The target is a DUF2188 domain-containing protein from Phenylobacterium.

Target sequence: MRTIEIVPAEGGWMVRSDAVENDLFFKSGASAESAAIRLAQGLADAGEHSDVQIYLRDGSLARRFTVPSIKRLEDVMALEMA

Starting nanobody, numbered sequentially along the chain: DVQLVESGGGLVQPGGSLRLSCAASGDTVSNLTMGWYRQAPGKQRELVATILKKGFTAYADSVKGRFTISRDNAKNTVYLQMNSLRPEDTAVYYCNALRFLGFGDSDTYWGQGTLVTVSS

The two are predicted to dock like this:
Amino acid sequence: MRTIEIVPAEGGWMVRSDAVENDLFFKSGASAESAAIRLAQGLADAGEHSDVQIYLRDGSLARRFTVPSIKRLEDVMALEMA
Amino acid sequence: DVQLVESGGGLVQPGGSLRLSCAASGDTVSNLTMGWYRQAPGKQRELVATILKKGFTAYADSVKGRFTISRDNAKNTVYLQMNSLRPEDTAVYYCNALRFLGFGDSDTYWGQGTLVTVSS
């Protein structure tokens, strides 16, 4: 299970993940959202599940959802064990 | 600004189906990250389904395969199709919109909620 976070930053949005070494900065929230999903889908293709979290400036969690590896039914069942 | 009005809740037997609607005004649903939340008595509000600006959808594990989120841009409406309903799906269902602004800011909007009761 990998974590992918979208967090506010000065002037834009940051995508952070334990799957990448460096934070990624985006001026638009829509671009950050798209980048997080592309990362999650790449991880899913590699057989890894991702927990995607979107935080707002007040620290609140606006969205939290899992992007599962969708290759097989067994991968779907493994989400409950991670 | 953005207003969200839910409808379609009601009483249904286990195994039944309902379709919830969330009519938006003040912005187009294709410009928003939309979602459905629910809150059962004594529980915290939880995300049920979301649809992102580019159309990516995600679901809570408890509803995956039974619930479908969709949007109709012409009607500026987001739907939650709920099939194979169970008593544990009983909750007030809320529509939610996230609008990204510039410089790391955002707005969030909630509807009033619509009650779904699944009971024999």

Nothing here was measured; the structures and binding effects are all computational predictions.

With F100W+L101R, the first step, the binder was expected to bind more tightly. In CDR3, F100 had rested against the target's W13, G29 and E33. Tryptophan kept W13 and G29, reached A30, I54 and L56, and hydrogen-bonded to E33, which suits a larger ring carrying an NH donor. L101 had only grazed target W13, and R101 found no steady partner. Binder L98 gained contact with target L56, while binder F103 and D105 lost their bonds to target R57, and F103 left target G11. Tryptophan looked like the useful change, though this step alone could not show that. Both mutations entered the working design.

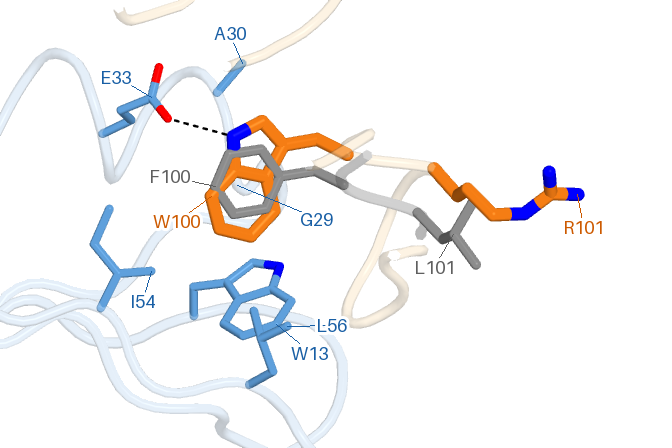
F100W+L101R, with old side chains in gray, new ones in orange, and target W13, G29, A30, E33, I54 and L56 in blue. Each close-up shows one of several predicted models, with close polar atoms joined by dashes; the text counts only contacts that most of the models share.

The F56H variant's predicted grip was far looser than the working design's. In CDR2, F56 had covered the target's I37, F65 and V67, whereas histidine touched only I37. A smaller, more polar ring was probably a poor match for this greasy patch.

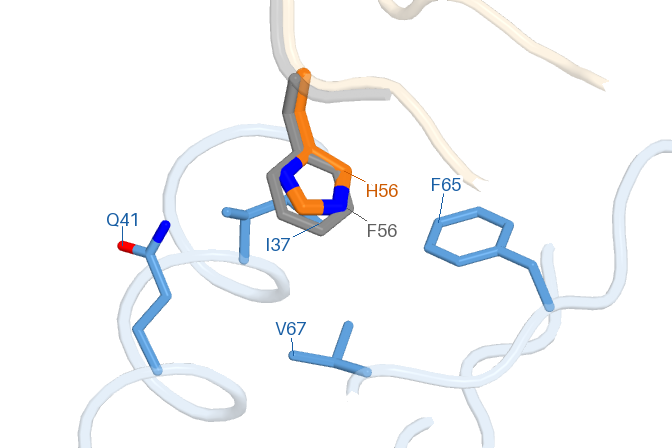
F56H beside target I37, Q41, F65 and V67.

Versus the working design, T33H was predicted to be much the weaker binder. T33, in CDR1, had hydrogen-bonded to target E33 and made a backbone hydrogen bond with target R63. The variant could not be placed reliably, so crowding by the ring is only a guess.

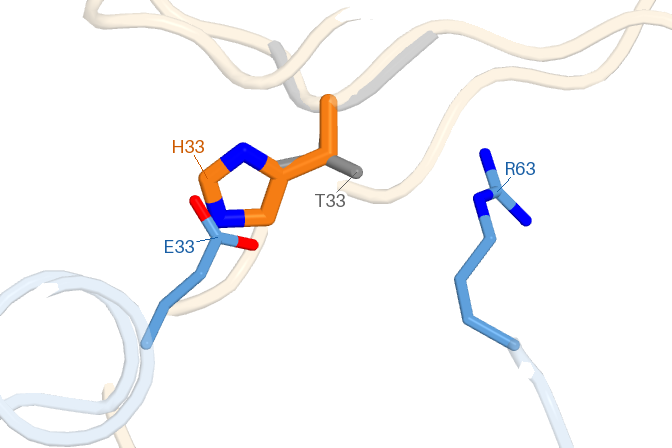
T33H laid onto the earlier pose, with target E33 and R63.

N96K also came out as a far weaker binder in the modelling. N96, in CDR3, had hydrogen-bonded to target R63, and no trustworthy binding mode emerged with lysine. Putting a positive charge beside that arginine may have been the problem.

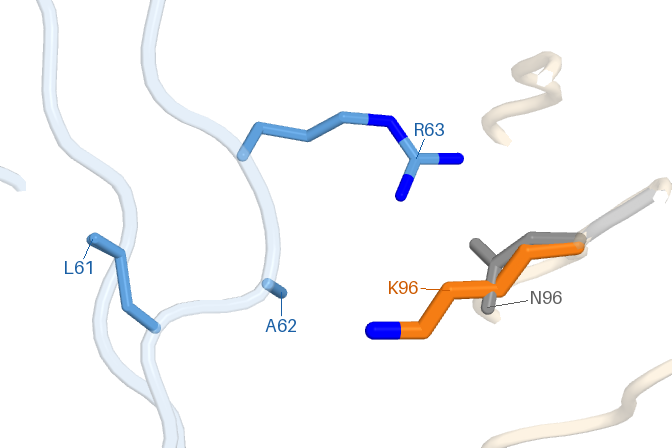
N96K laid onto the earlier pose, with target L61, A62 and R63.

With A58L+G102R, the binder was expected to bind much less tightly. A58 in CDR2 had sat against target F65, and G102 in CDR3 had brushed target K27. The resulting complex was too uncertain to interpret, and neither mutation could be blamed individually.

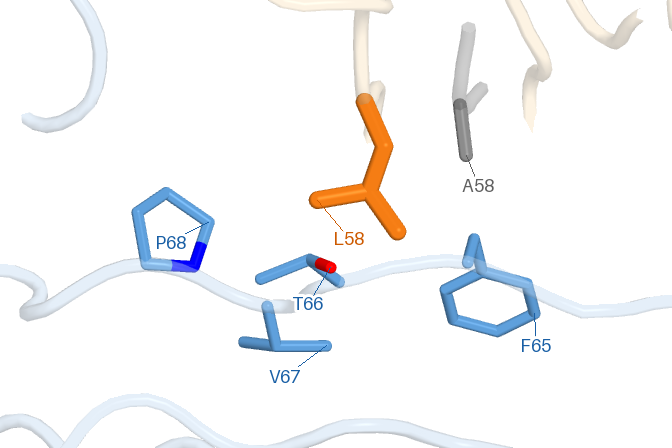
A58L beside target F65, T66, V67 and P68.

The K53R variant's computed grip was about the same as before. This CDR2 residue kept its backbone hydrogen bond to target E33, as a side-chain swap often allows, and added contact with target A30. CDR3 gained contacts with the target's G11, G12 and R57 but lost some with W13, A30 and L56. These changes may have cancelled out, and the working design kept lysine.

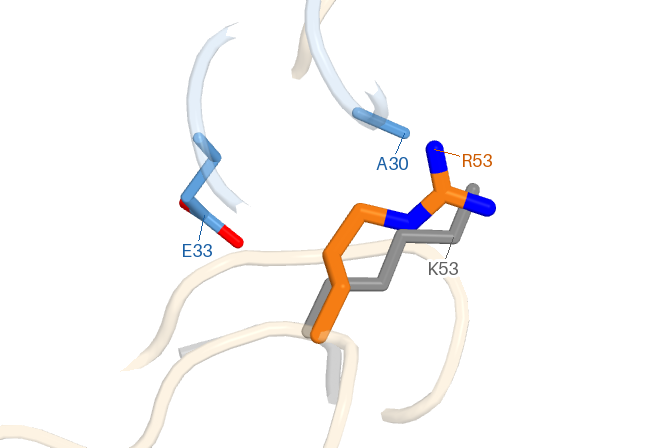
K53R beside target A30 and E33.

Against the working design, F103D was predicted to be the stronger binder. In CDR3, F103 had leaned on target K27, while aspartate held no lasting contact. However, neighbouring binder G104 gained a backbone hydrogen bond to target W13. The loop may have settled better without the ring, or favored a negative charge near the target's K27 and R57, although no salt bridge appeared. F103D was carried forward.

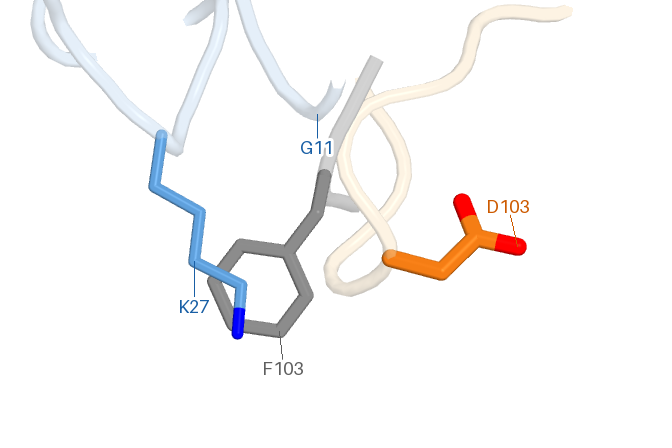
F103D beside target G11 and K27.

As a variant of this updated design, T33S was modelled as a far weaker binder. Serine kept the backbone bond to target R63, but its side chain now bonded to R63 instead of target E33. Binder T50 also stopped packing against R63. Threonine's methyl group probably helped aim the hydroxyl at the glutamate.

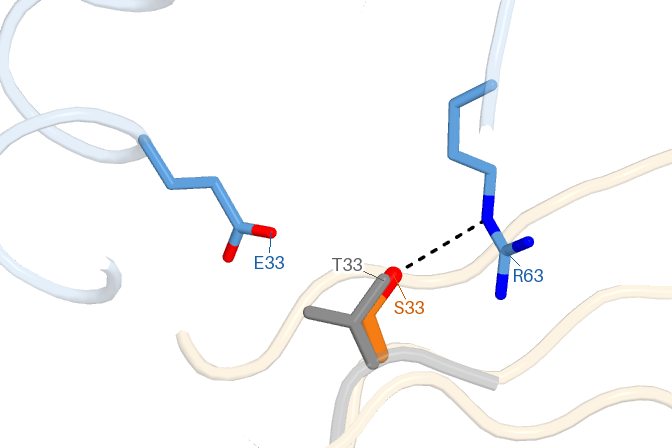
T33S beside target E33 and R63.

With L52V+G104D, binding was expected to be much weaker. L52 in CDR2 had nestled against the target's E33, I37 and F65, and G104 had linked CDR3 to target W13 and R57 through backbone hydrogen bonds. Either site could have suffered, but there was no dependable structure to show which.

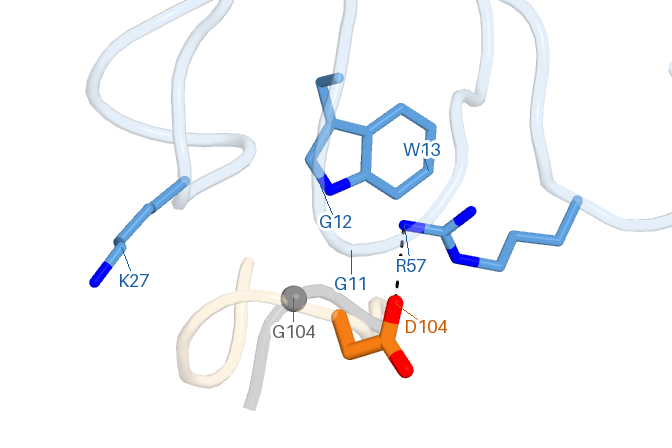
G104D beside target G11, G12, W13, K27 and R57.

The predicted grip of W100F+D105S was far looser than before. This step removed the tryptophan that bonded to target E33, along with a CDR3 aspartate that only skimmed target W13 and R57. The variant's placement was uncertain, so contacts could not explain the size of the drop.

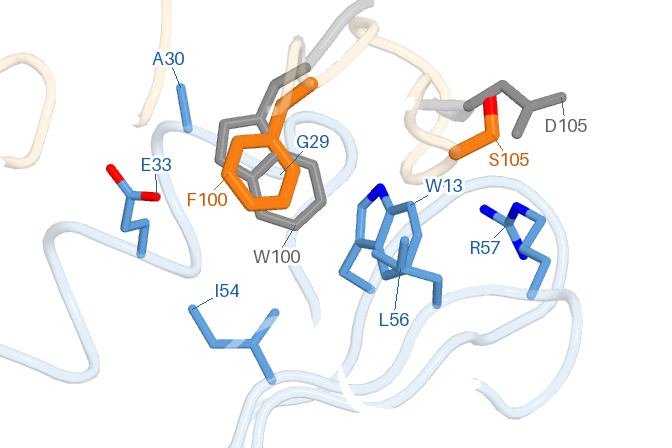
W100F+D105S laid onto the earlier pose, with target W13, G29, A30, E33, I54, L56 and R57.

Compared with the working design, G104D alone was computed to be much the weaker binder. Aspartate touched target G11 and kept the backbone bond to R57, but lost the one to W13. Binder D103 picked up a backbone bond to W13, evidently without making up the loss. Glycine permits backbone angles that other residues resist, and the loop may have needed them.

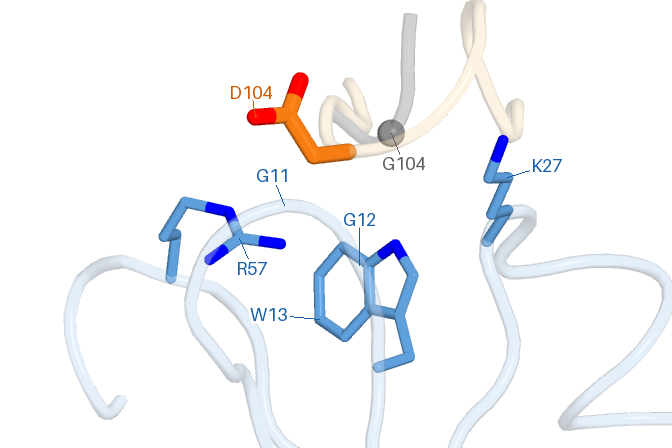
G104D beside target G11, G12, W13, K27 and R57.

On its own, the reversion W100F was a weaker binder in the predictions. Phenylalanine still met the target's W13, G29, E33 and I54, but lost A30, L56 and the hydrogen bond to E33. Among other shifts, binder G104 lost its bond to target W13. Because R101 stayed in place, this step isolated a benefit from tryptophan. The drop was milder than with W100F+D105S, suggesting that D105S had carried a cost too.

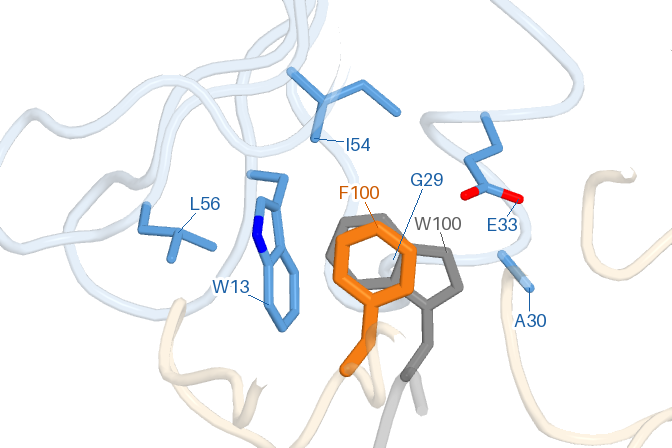
W100F beside target W13, G29, A30, E33, I54 and L56.

With L98I+G104L, both in CDR3, the binder was expected to hold on much less tightly. Residue 98 moved from target L56 to A62 and R63, while binder T108 took up contact with L56. Leucine at 104 behaved like aspartate, touching target G11 and losing the W13 bond. That fitted a need for glycine, although L98I may have contributed.

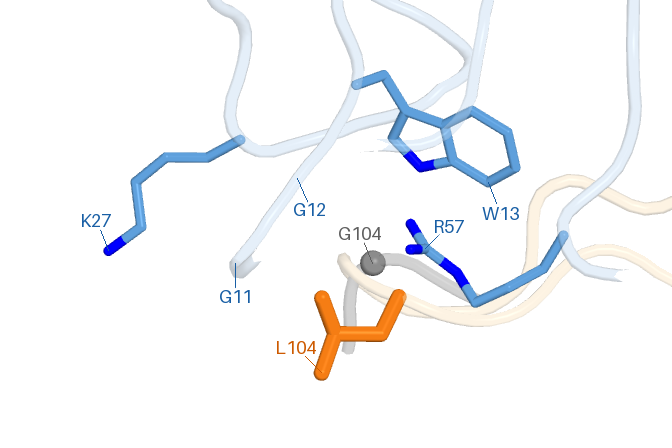
G104L beside target G11, G12, W13, K27 and R57.

The T50Y variant's modelled grip was far looser. In CDR2, T50 had hydrogen-bonded to target R63 while fitting against both R63 and F65. Tyrosine was plausibly too big for that space, though no reliable complex was available to confirm it.

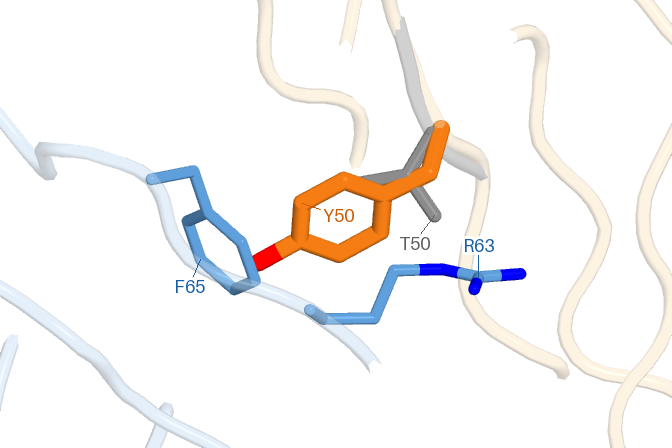
T50Y laid onto the earlier pose, with target R63 and F65.

Versus the working design, L52T+A58V was predicted to be much the weaker binder. Both original CDR2 residues had touched target F65, and the variant had no convincing placement. Like the earlier valine, threonine shortened residue 52 and may have fallen short of the hydrophobic patch, but neither replacement was tested alone.

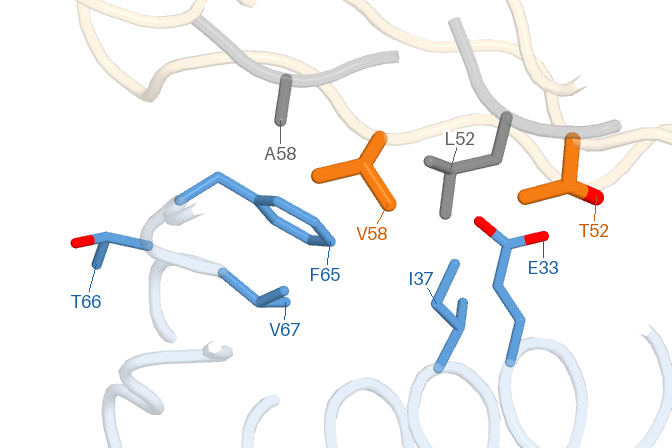
L52T+A58V beside target E33, I37, F65, T66 and V67.

K54Y, in CDR2, was computed to be a weaker binder than the working design. Lysine had scarcely reached target S34, whereas tyrosine lay against A30 and S34 on the target's helix. Meanwhile, binder W100 lost contact with target L56, so the added packing may have come at the expense of a more valuable fit.

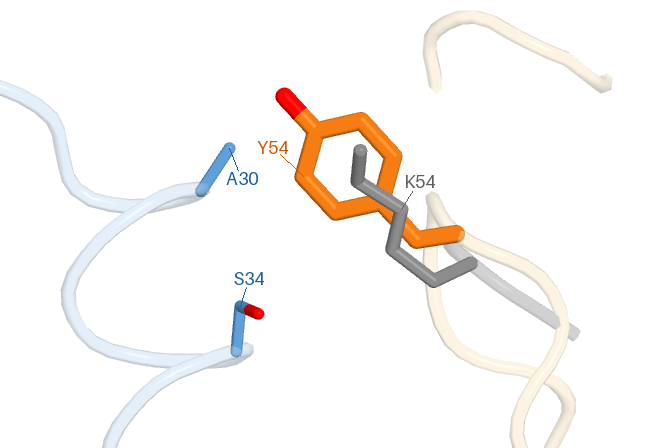
K54Y beside target A30 and S34.

With A58M, the binder was expected to bind far less tightly. Alanine had sat against target F65, and the methionine variant could not be positioned with confidence. Together with the paired mutations to leucine and valine, this suggested room for little more than a methyl group.

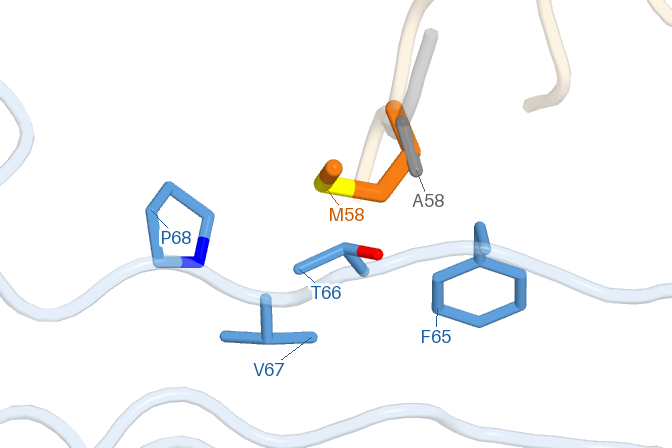
A58M beside target F65, T66, V67 and P68.

The G104V variant's predicted grip was much looser than the working design's. Valine touched target G11 and kept the R57 backbone bond, while the bond to target W13 again passed to binder D103. Binder L98 and W100 also both lost target L56. Charged and hydrophobic replacements had now fared alike, pointing to backbone shape or limited space as the likely cause.

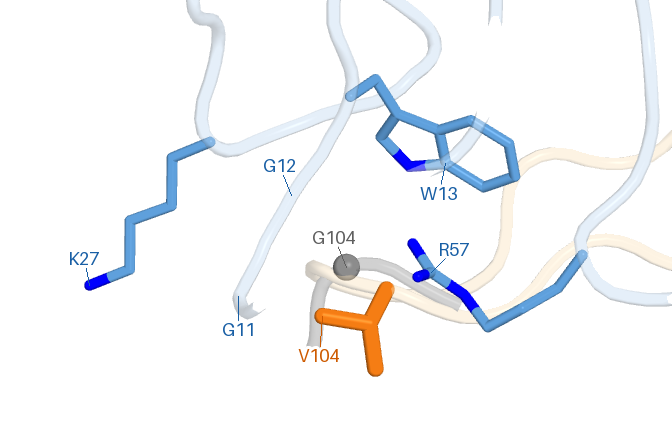
G104V beside target G11, G12, W13, K27 and R57.

The best design overall was F100W+L101R+F103D, which had a confidently modelled interface and was predicted to bind far better than the starting nanobody.

Final sequence: DVQLVESGGGLVQPGGSLRLSCAASGDTVSNLTMGWYRQAPGKQRELVATILKKGFTAYADSVKGRFTISRDNAKNTVYLQMNSLRPEDTAVYYCNALRWRGDGDSDTYWGQGTLVTVSS

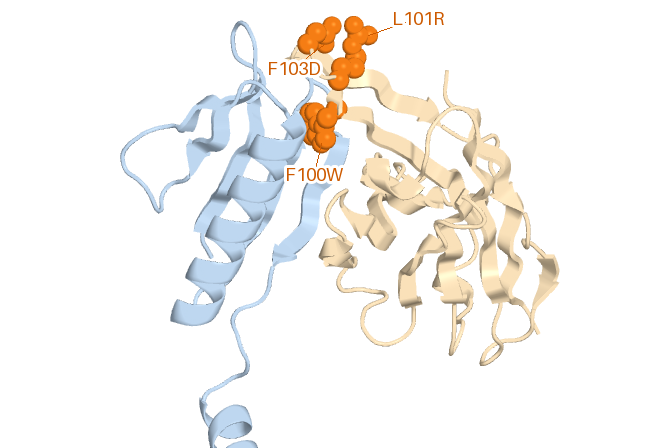
The final complex, with the target in pale blue, the binder in pale orange and the F100W+L101R+F103D side chains as orange spheres.

For this target, the predictions favored tryptophan at binder position 100, spanning the target's W13, G29, A30, I54 and L56 while bonding to E33. Nearby in CDR3, they favored glycine at 104 for backbone bonds to target W13 and R57, and aspartate over phenylalanine at 103. Target R63 was held by hydrogen bonds from binder T33, Y37, T50 and N96, with T33 also reaching target E33. The hydrophobic patch of target I37, F65 and V67 suited binder L52, F56 and a small A58, while binder position 53 accepted lysine or arginine. The binder changes to avoid, by these predictions, were extra bulk at 33, 50 or 58, serine at 33, tyrosine at 54, histidine at 56, lysine at 96, and replacing the glycine at 104.